Substitutions in a minibinder against a cupin domain

An isoleucine on a β-strand, with tyrosines and acidic residues nearby, marked the site on this target, a cupin domain from Erysipelotrichales. All structures and effects on binding described here were computed by a predictive model, and none was measured.

Target sequence: MEYYYLDDAIYVDKKDGTKVHYFIFDEFEIHYNSIAPHTSQQWHFHSKIEEVIMVTKGSLTCYWVEDDIRKKKVLKEKEIIRVQQSVHTFANQSDQEVEFTVFRFVPNGINKHELIKNDKEVVENIKRGCENLW

Starting minibinder, 94 residues: DEAMARVLEEFGIDLEDVREIALVAEQDDEKLFFIAMKDGDRYRVVVFSADDVDEAEVLTIRRSPKARRQLERMARRFPGTPFRVRLSDAFFEQ

Co-folded model of the target and the binder:
């Protein structure tokens, strides 16, 4: 069992105004990001990774290109976007800081839902001494 | 050496604050360097390539075994190159 505080992350204050706390594992990463008011990232895309984000505080404006048309979506708290291979950028067009969690991984093209759904083994009769911690 | 001097000047690094300078990776004549500076209970680390000092990055890490694990995983992240992290154990203990 590993546990991490935000302070355990690698912290980077990027030139584009995005502040990133990196939690790096072998097969995936979790980034905790914030973007200051009225600040935009550069336009970019990913060719090999999946990137999924969920807003945790404030509002994040997402722009992407689809069939040569610029699209826009404002994400609020608990809302999720999966960027896929889109050309996209994230911006904070509000007067308050936005915070969001980023999940990044390299997919292998295999549907893993049934494995994920079914990979649970119940353990009964947990040893005495740990019962008061629940 | 010339790339190192440019980085020290560009980031205003006082050599008295420098805790470690390390070659982190080398592939195809590209060399990746760390300059680690003490900042309270943390280190500020400038990561740069000798061939492209203008793309240097600054990161902050806590002096802890967890932060060491994260940094080692970050160093292994570069595709196509088995990076060898050569930071001393003393770097993480101090």

That isoleucine, target Ile10, met the binder's fourth strand and second helix. The strand paired with the target through a backbone hydrogen bond from binder Thr60 to target Tyr11, while the helix reached across to target Ile24. Each round altered the reference, the best design so far, which at first was the starting sequence.

Round 1 made Arg73→Ile + Arg77→Leu in the binder's second helix. Arg73 had formed a salt bridge with target Glu2, hydrogen-bonded to the backbone of target Ile24 and rested against Ile24 and Phe25; Arg77 had no steady partner. Swapping in the pair was predicted to leave a weaker binder. The variant could not be placed confidently on the target. Losing Arg73's polar bonds was a plausible cause, though the substitutions were not separated.

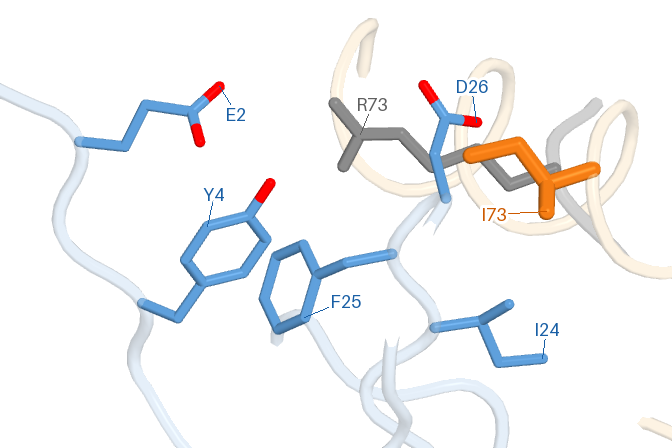
Arg73→Ile with target Glu2, Tyr4, Ile24, Phe25 and Asp26, showing the old side chain in gray, the new one in orange and target residues in blue. Throughout, dashed lines are the polar contacts of just the one model drawn; the text counts only contacts that most of the models share.

Round 2 tried Lys66→Gln in the same helix. The lysine had hydrogen-bonded to the backbone of target Tyr3 and lain against target Tyr4 and Asp8, forming a salt bridge with the latter. Our model estimated that the substitution diminished binding. No reliable complex emerged, perhaps because glutamine, shorter and neutral, could not replace the charge pair.

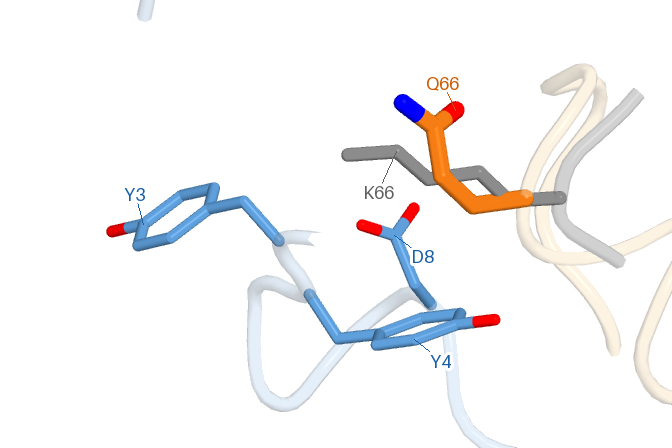
Lys66→Gln with target Tyr3, Tyr4 and Asp8.

Round 3 made Asp54→Glu in a binder loop, where the aspartate only grazed target Lys15. This variant was expected to bind about as avidly as the reference, which was retained. Glutamate grazed the same lysine, suggesting that a longer side chain with the same charge changed little here.

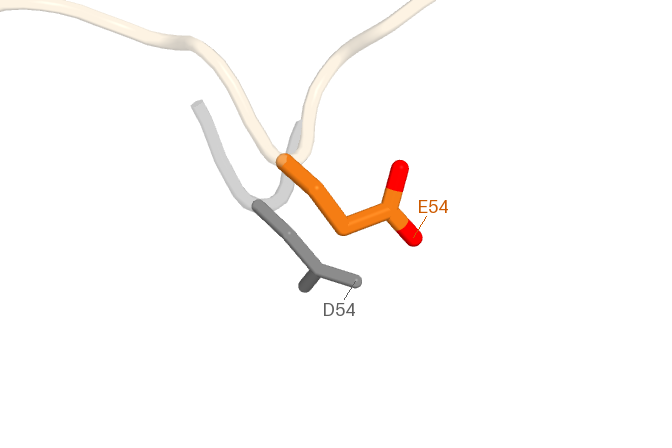
Asp54→Glu, with no target residue close enough to be drawn.

Round 4 introduced Leu59→Ala in the binder's fourth strand, where the leucine had rested on target Ile10. Swapping in alanine gave a weaker predicted binder. Its placement was uncertain, and a methyl group was probably too small to cover the isoleucine as leucine had.

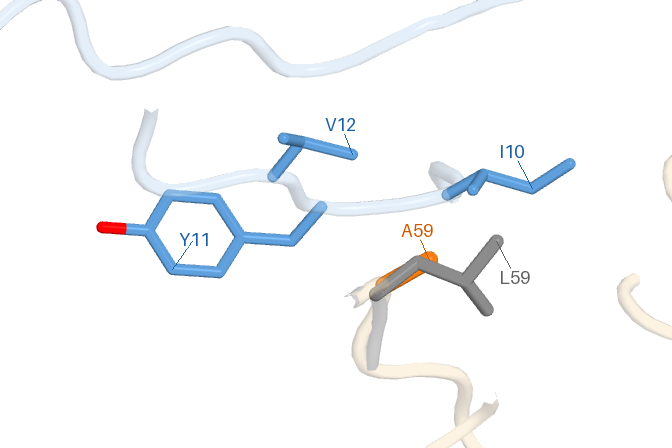
Leu59→Ala with target Ile10, Tyr11 and Val12.

Round 5 combined Leu59→Phe + Arg69→Glu. Binder Leu59 had covered target Ile10, while Arg69, in the second helix, had made a salt bridge to target Glu2 and a hydrogen bond to target Tyr4. The model estimated that binding fell. It found no convincing arrangement of the two proteins. An acid facing Glu2, a bulky ring beside Ile10, or both could have been responsible.

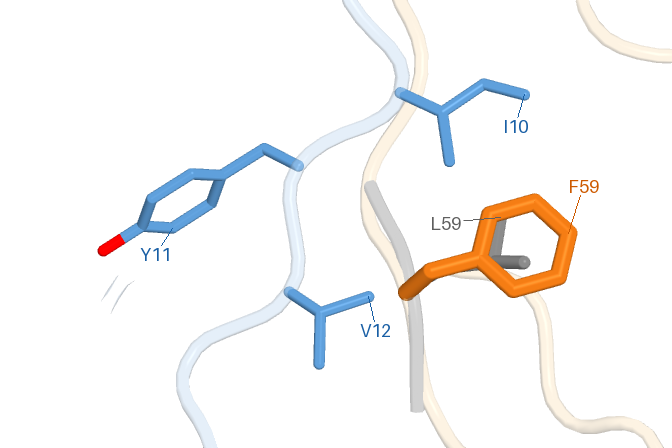
Leu59→Phe with target Ile10, Tyr11 and Val12.

Round 6 paired Asp54→Glu + Leu71→Lys. Binder Asp54 had lightly touched target Lys15, and Leu71, in the second helix, had just reached target Ile10. The variant was expected to bind less avidly than the reference, and its position on the target was unresolved. Since Asp54→Glu alone had been neutral, the likelier cause was the lysine, a charge placed near a hydrophobic patch.

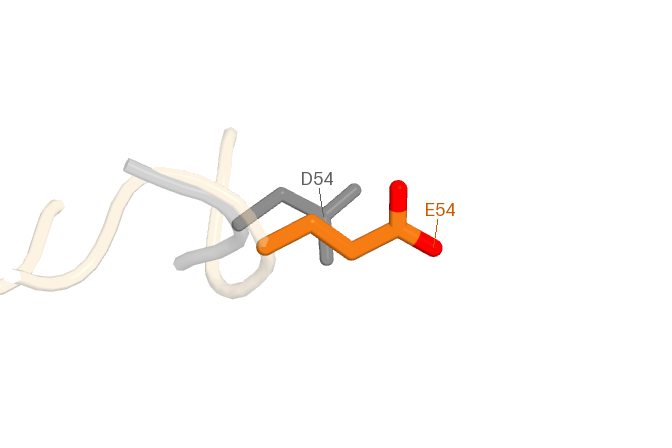
Asp54→Glu in the variant laid onto the earlier design's pose, with no target residue near enough to draw.

Round 7 made Arg42→Asp + Met74→Glu. Arg42, on the binder's third strand, had formed a salt bridge with target Asp7, and Met74, in the second helix, had touched target Ile10 and Ile24. Swapping in the two acids was predicted to weaken the binder. No dependable pose resulted. Repulsion from Asp7 and the cost of burying a charge against isoleucines were both reasonable explanations.

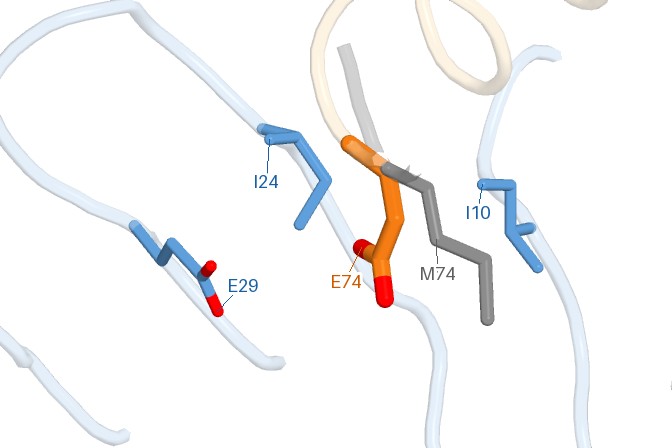
Met74→Glu with target Ile10, Ile24 and Glu29.

Round 8 tried Gln70→Asn in the second helix, where the glutamine had lain against target Tyr4 and Ile10. Our model estimated that this reduced binding, and it could not settle on a complex. Asparagine kept the amide but was a carbon shorter, so reach may have mattered.

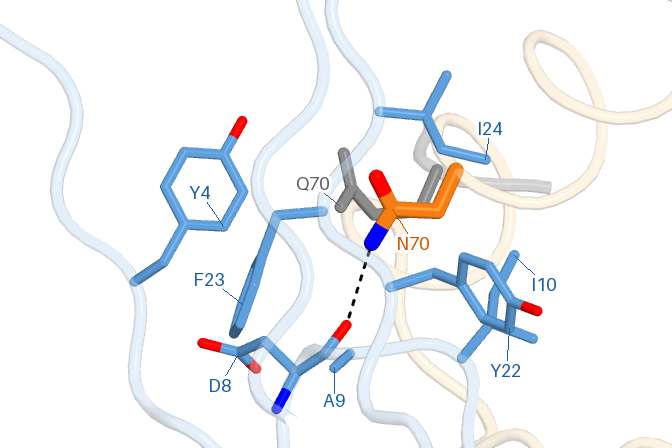
Gln70→Asn with target Tyr4, Asp8, Ala9, Ile10, Tyr22, Phe23 and Ile24.

Round 9 returned to the binder loop near target Lys15 with Asp54→Ile. The variant was predicted to bind less avidly than the reference and had no well-defined placement. The aspartate's faint contact did not explain this, although the tolerance of glutamate suggested that the loop preferred a polar or acidic residue.

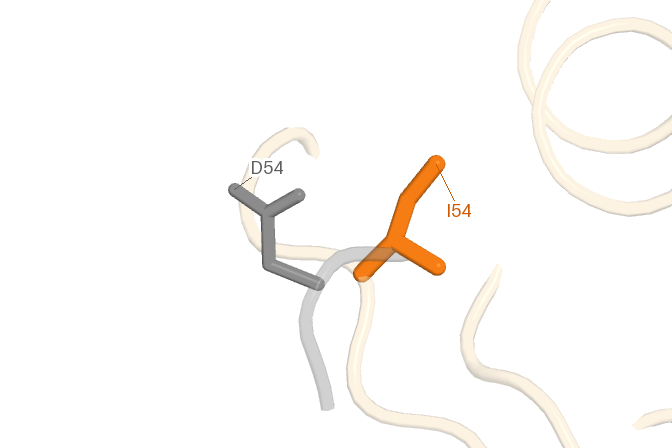
Asp54→Ile, with no target residue within drawing distance.

Round 10 made Arg62→Tyr in the fourth strand, where the arginine had formed a salt bridge with target Asp8. Swapping in tyrosine left a weaker binder in the prediction. The bound geometry was uncertain, but a neutral ring was presumably a poor partner for this acidic target loop.

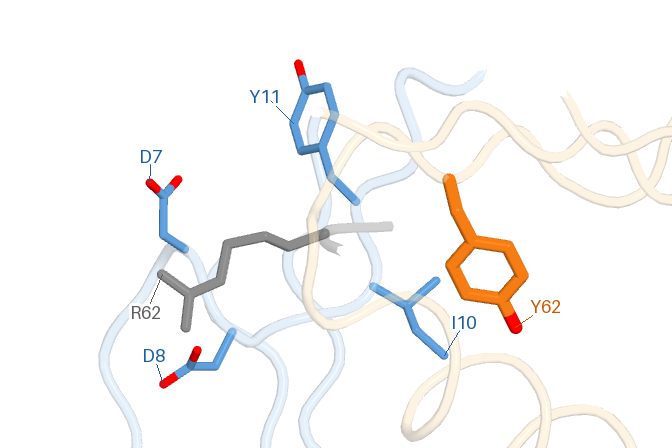
Arg62→Tyr in the variant laid onto the earlier design's pose, with target Asp7, Asp8, Ile10 and Tyr11.

Round 11 tried Met74→Tyr, replacing the helix residue that touched target Ile10 and Ile24. Our model estimated that this greatly boosted binding, and the variant became the reference. Tyrosine lay against the same isoleucines, and its broad, rigid ring probably covered them better than flexible methionine. Elsewhere, binder Glu10 gained a salt bridge with target Lys15, and binder Ile61 settled onto target Asp8 and Ala9. Binder Thr60 lost its packing against target Tyr11, as did binder Arg73 against target Phe25, and the salt bridge from binder Arg76 to target Asp26 disappeared.

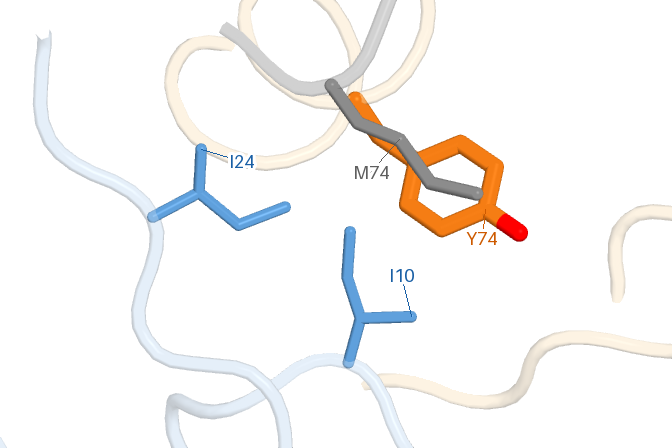
Met74→Tyr with target Ile10 and Ile24.

Round 12 added Ala56→Ile + Glu57→Lys to the Tyr74 design. Binder Ala56, in a loop, had skimmed target Lys15, and Glu57, in the fourth strand, had skimmed target Val12 and Lys14. The variant was expected to bind far less avidly than the reference. No trustworthy pose was found. Such slight contacts explained little, though a new positive charge near target lysines or a crowded loop might have contributed.

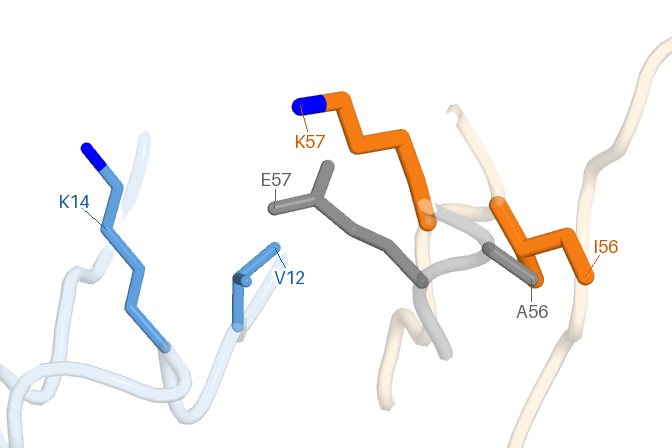
Ala56→Ile + Glu57→Lys with target Val12 and Lys14.

Round 13 made Leu71→Val at a helix position that now sat against target Ile10. Swapping in valine was predicted to leave a much weaker binder. Valine scarcely reached Ile10, binder Ile61 came away from target Asp8 and Ala9, and binder Arg62 lost a backbone hydrogen bond that the reference made with target Asp7. Leucine's longer hydrophobic side chain seemed to help seat the neighboring strand as well as cover the isoleucine.

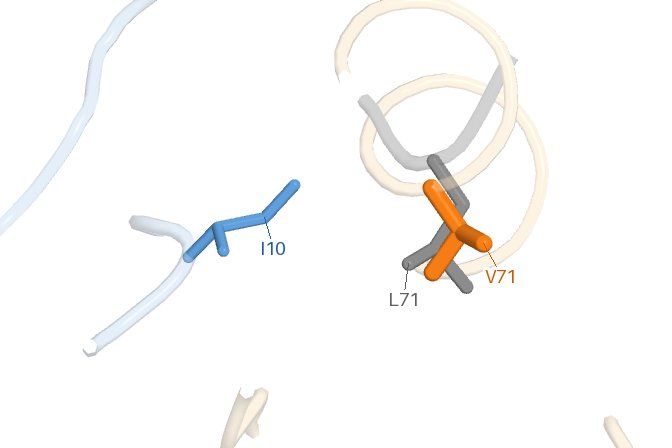
Leu71→Val with target Ile10.

Round 14 combined Glu10→Ser + Val58→Leu. Glu10, in the binder's first helix, had formed the salt bridge with target Lys15, while Val58, in the fourth strand, had brushed target Tyr11 and Val12. The model estimated that the pair boosted binding, and both joined Tyr74 in the reference. Serine had no steady target contact, and leucine still only brushed the same residues. However, binder Thr60 regained its packing against target Tyr11, and binder Arg62 gained a salt bridge with target Asp7. The strand may have sat better, but neither substitution could be credited alone.

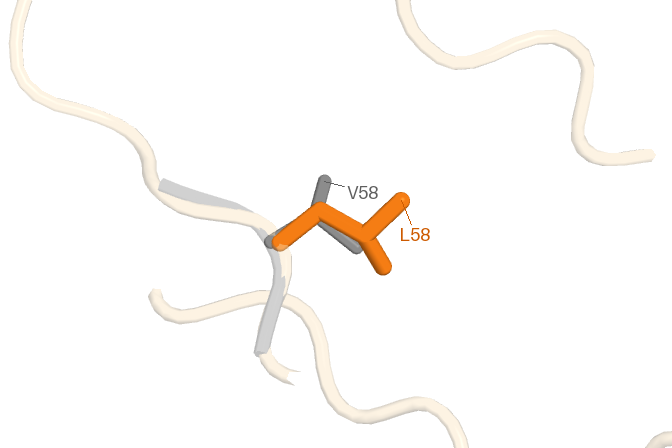
Val58→Leu, with no target residue close enough to be drawn.

Round 15 tried Glu57→Gln at a strand position with no steady target contact in the new reference. The variant was expected to bind about as avidly as the reference and was not carried forward. Glutamine also found no partner, so the negative charge appeared dispensable.

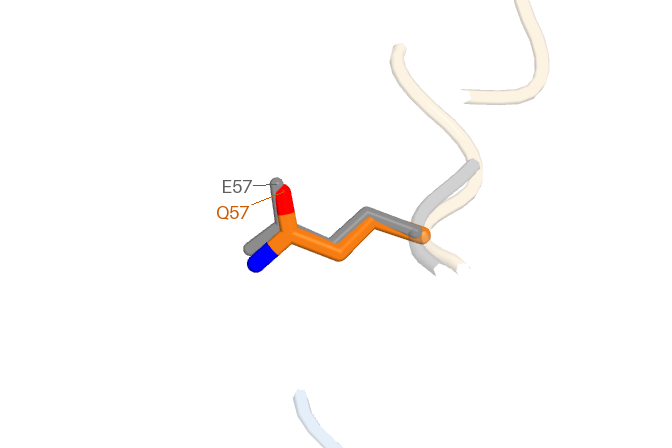
Glu57→Gln, with no target residue near enough to draw.

Round 16 made Ala3→Gln + Arg73→Ile. Binder Ala3, in the first helix, had no lasting contact, whereas Arg73 lay against target Ile24 and hydrogen-bonded to its backbone. Swapping in the pair gave a weaker predicted binder. Glutamine remained unengaged, and isoleucine kept the packing without the hydrogen bond. That missing bond was the likeliest cause, although an indirect effect of the glutamine remained possible.

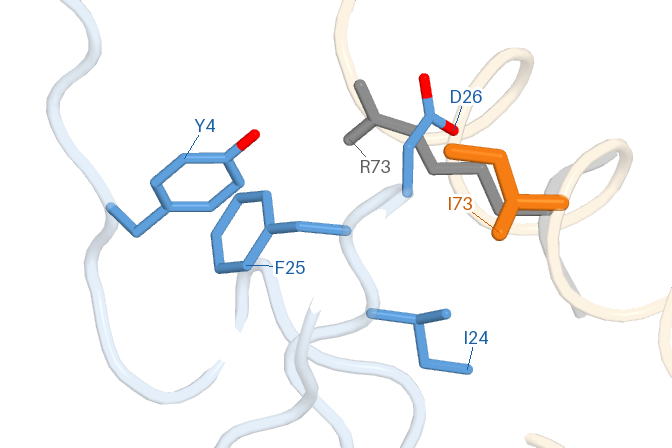
Arg73→Ile with target Tyr4, Ile24, Phe25 and Asp26.

Round 17 paired Asp54→Ser + Gln70→Met. The backbone of binder Asp54 now hydrogen-bonded to target Lys15, and Gln70 rested on target Tyr4 and Ile10. Our model estimated that binding fell sharply. Serine preserved the backbone bond, while methionine kept Ile10 but left Tyr4 for target Phe23 and Ile24. Binder Arg62 also lost its backbone bond to target Asp7. Methionine may have shifted the interface by favoring more hydrophobic neighbors, though its effect was not isolated.

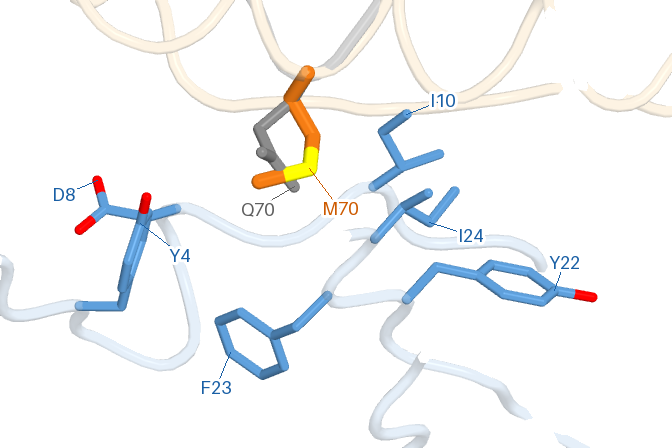
Gln70→Met with target Tyr4, Asp8, Ile10, Tyr22, Phe23 and Ile24.

Round 18 introduced Leu59→Arg + Arg77→Tyr. Binder Leu59 had covered target Ile10. Binder Arg77 by now lay against target Tyr22 and Ile24 and formed a salt bridge with target Glu29, despite the like charge of target Arg104 nearby. The variant was predicted to bind far less avidly than the reference and could not be positioned reliably. A charge beside Ile10, the loss of the Glu29 pairing, or both may have been to blame.

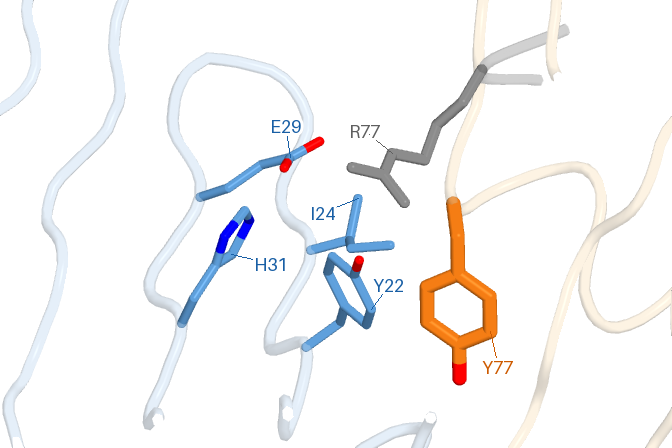
Arg77→Tyr in the variant laid onto the earlier design's pose, with target Tyr22, Ile24, Glu29 and His31.

Round 19 made Arg62→Ser + Arg73→Trp. Binder Arg62 had formed salt bridges with target Asp7 and Asp8, also resting on Asp7 and pairing with its backbone. Binder Arg73 had held target Ile24 through packing and a hydrogen bond. Swapping in both was predicted to leave a much weaker binder. Serine still touched Asp7 and hydrogen-bonded to its backbone, tryptophan lay against target Ile24 and Phe25, and binder Arg69 regained a hydrogen bond to target Tyr4. These contacts apparently could not replace the salt bridges and the bond to Ile24.

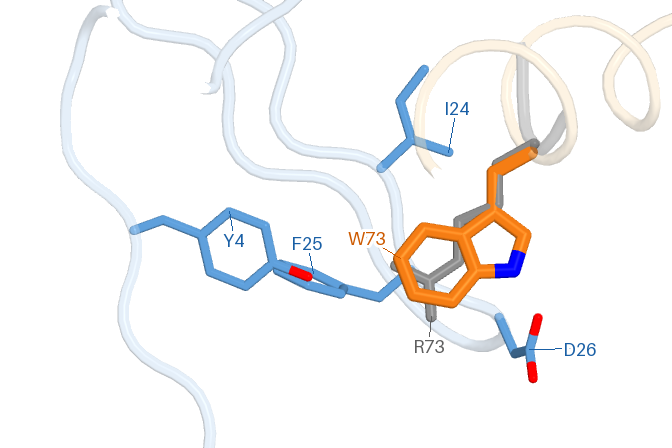
Arg73→Trp with target Tyr4, Ile24, Phe25 and Asp26.

The best design overall was the reference from round 14, carrying Glu10→Ser + Val58→Leu + Met74→Tyr. It was predicted to bind far better than the start, with a confidently modelled interface.

Final sequence: DEAMARVLESFGIDLEDVREIALVAEQDDEKLFFIAMKDGDRYRVVVFSADDVDEAELLTIRRSPKARRQLERYARRFPGTPFRVRLSDAFFEQ

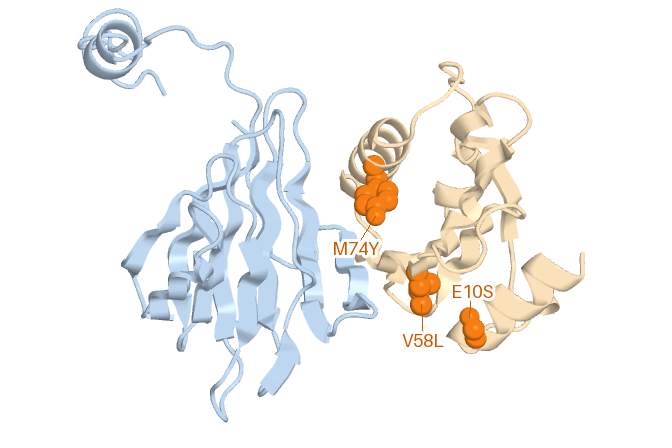
The whole final complex, with the target in pale blue, the binder in pale orange and side chains that differ from the start as orange spheres.

The predictions favored a binder that closely covered target Ile10 and Ile24. The clearest gain came from tyrosine at binder position 74, which in the final complex also reached target Tyr22. Binder Leu59, Ile61, Gln70 and Leu71 completed the cover over Ile10, and shortening position 59, 70 or 71 alone lowered predicted binding. Beside this patch, the backbones of binder Thr60 and Arg62 paired with target Tyr11 and Asp7.

Around that center, the predictions favored long, positive side chains: binder Arg42, Arg62 and Lys66 for target Asp7 and Asp8, binder Arg69 for target Glu2, binder Arg77 for target Glu29, and binder Arg73 for the backbone of target Ile24. Only positions 62 and 66 among these were tested alone. Peripheral binder positions 54 and 57 accepted conservative polar substitutions. The predictions disfavored designs that put charges against the hydrophobic patch, placed isoleucine in the binder loop at 54 or 56, or traded the basic residues of the rim for neutral or acidic ones.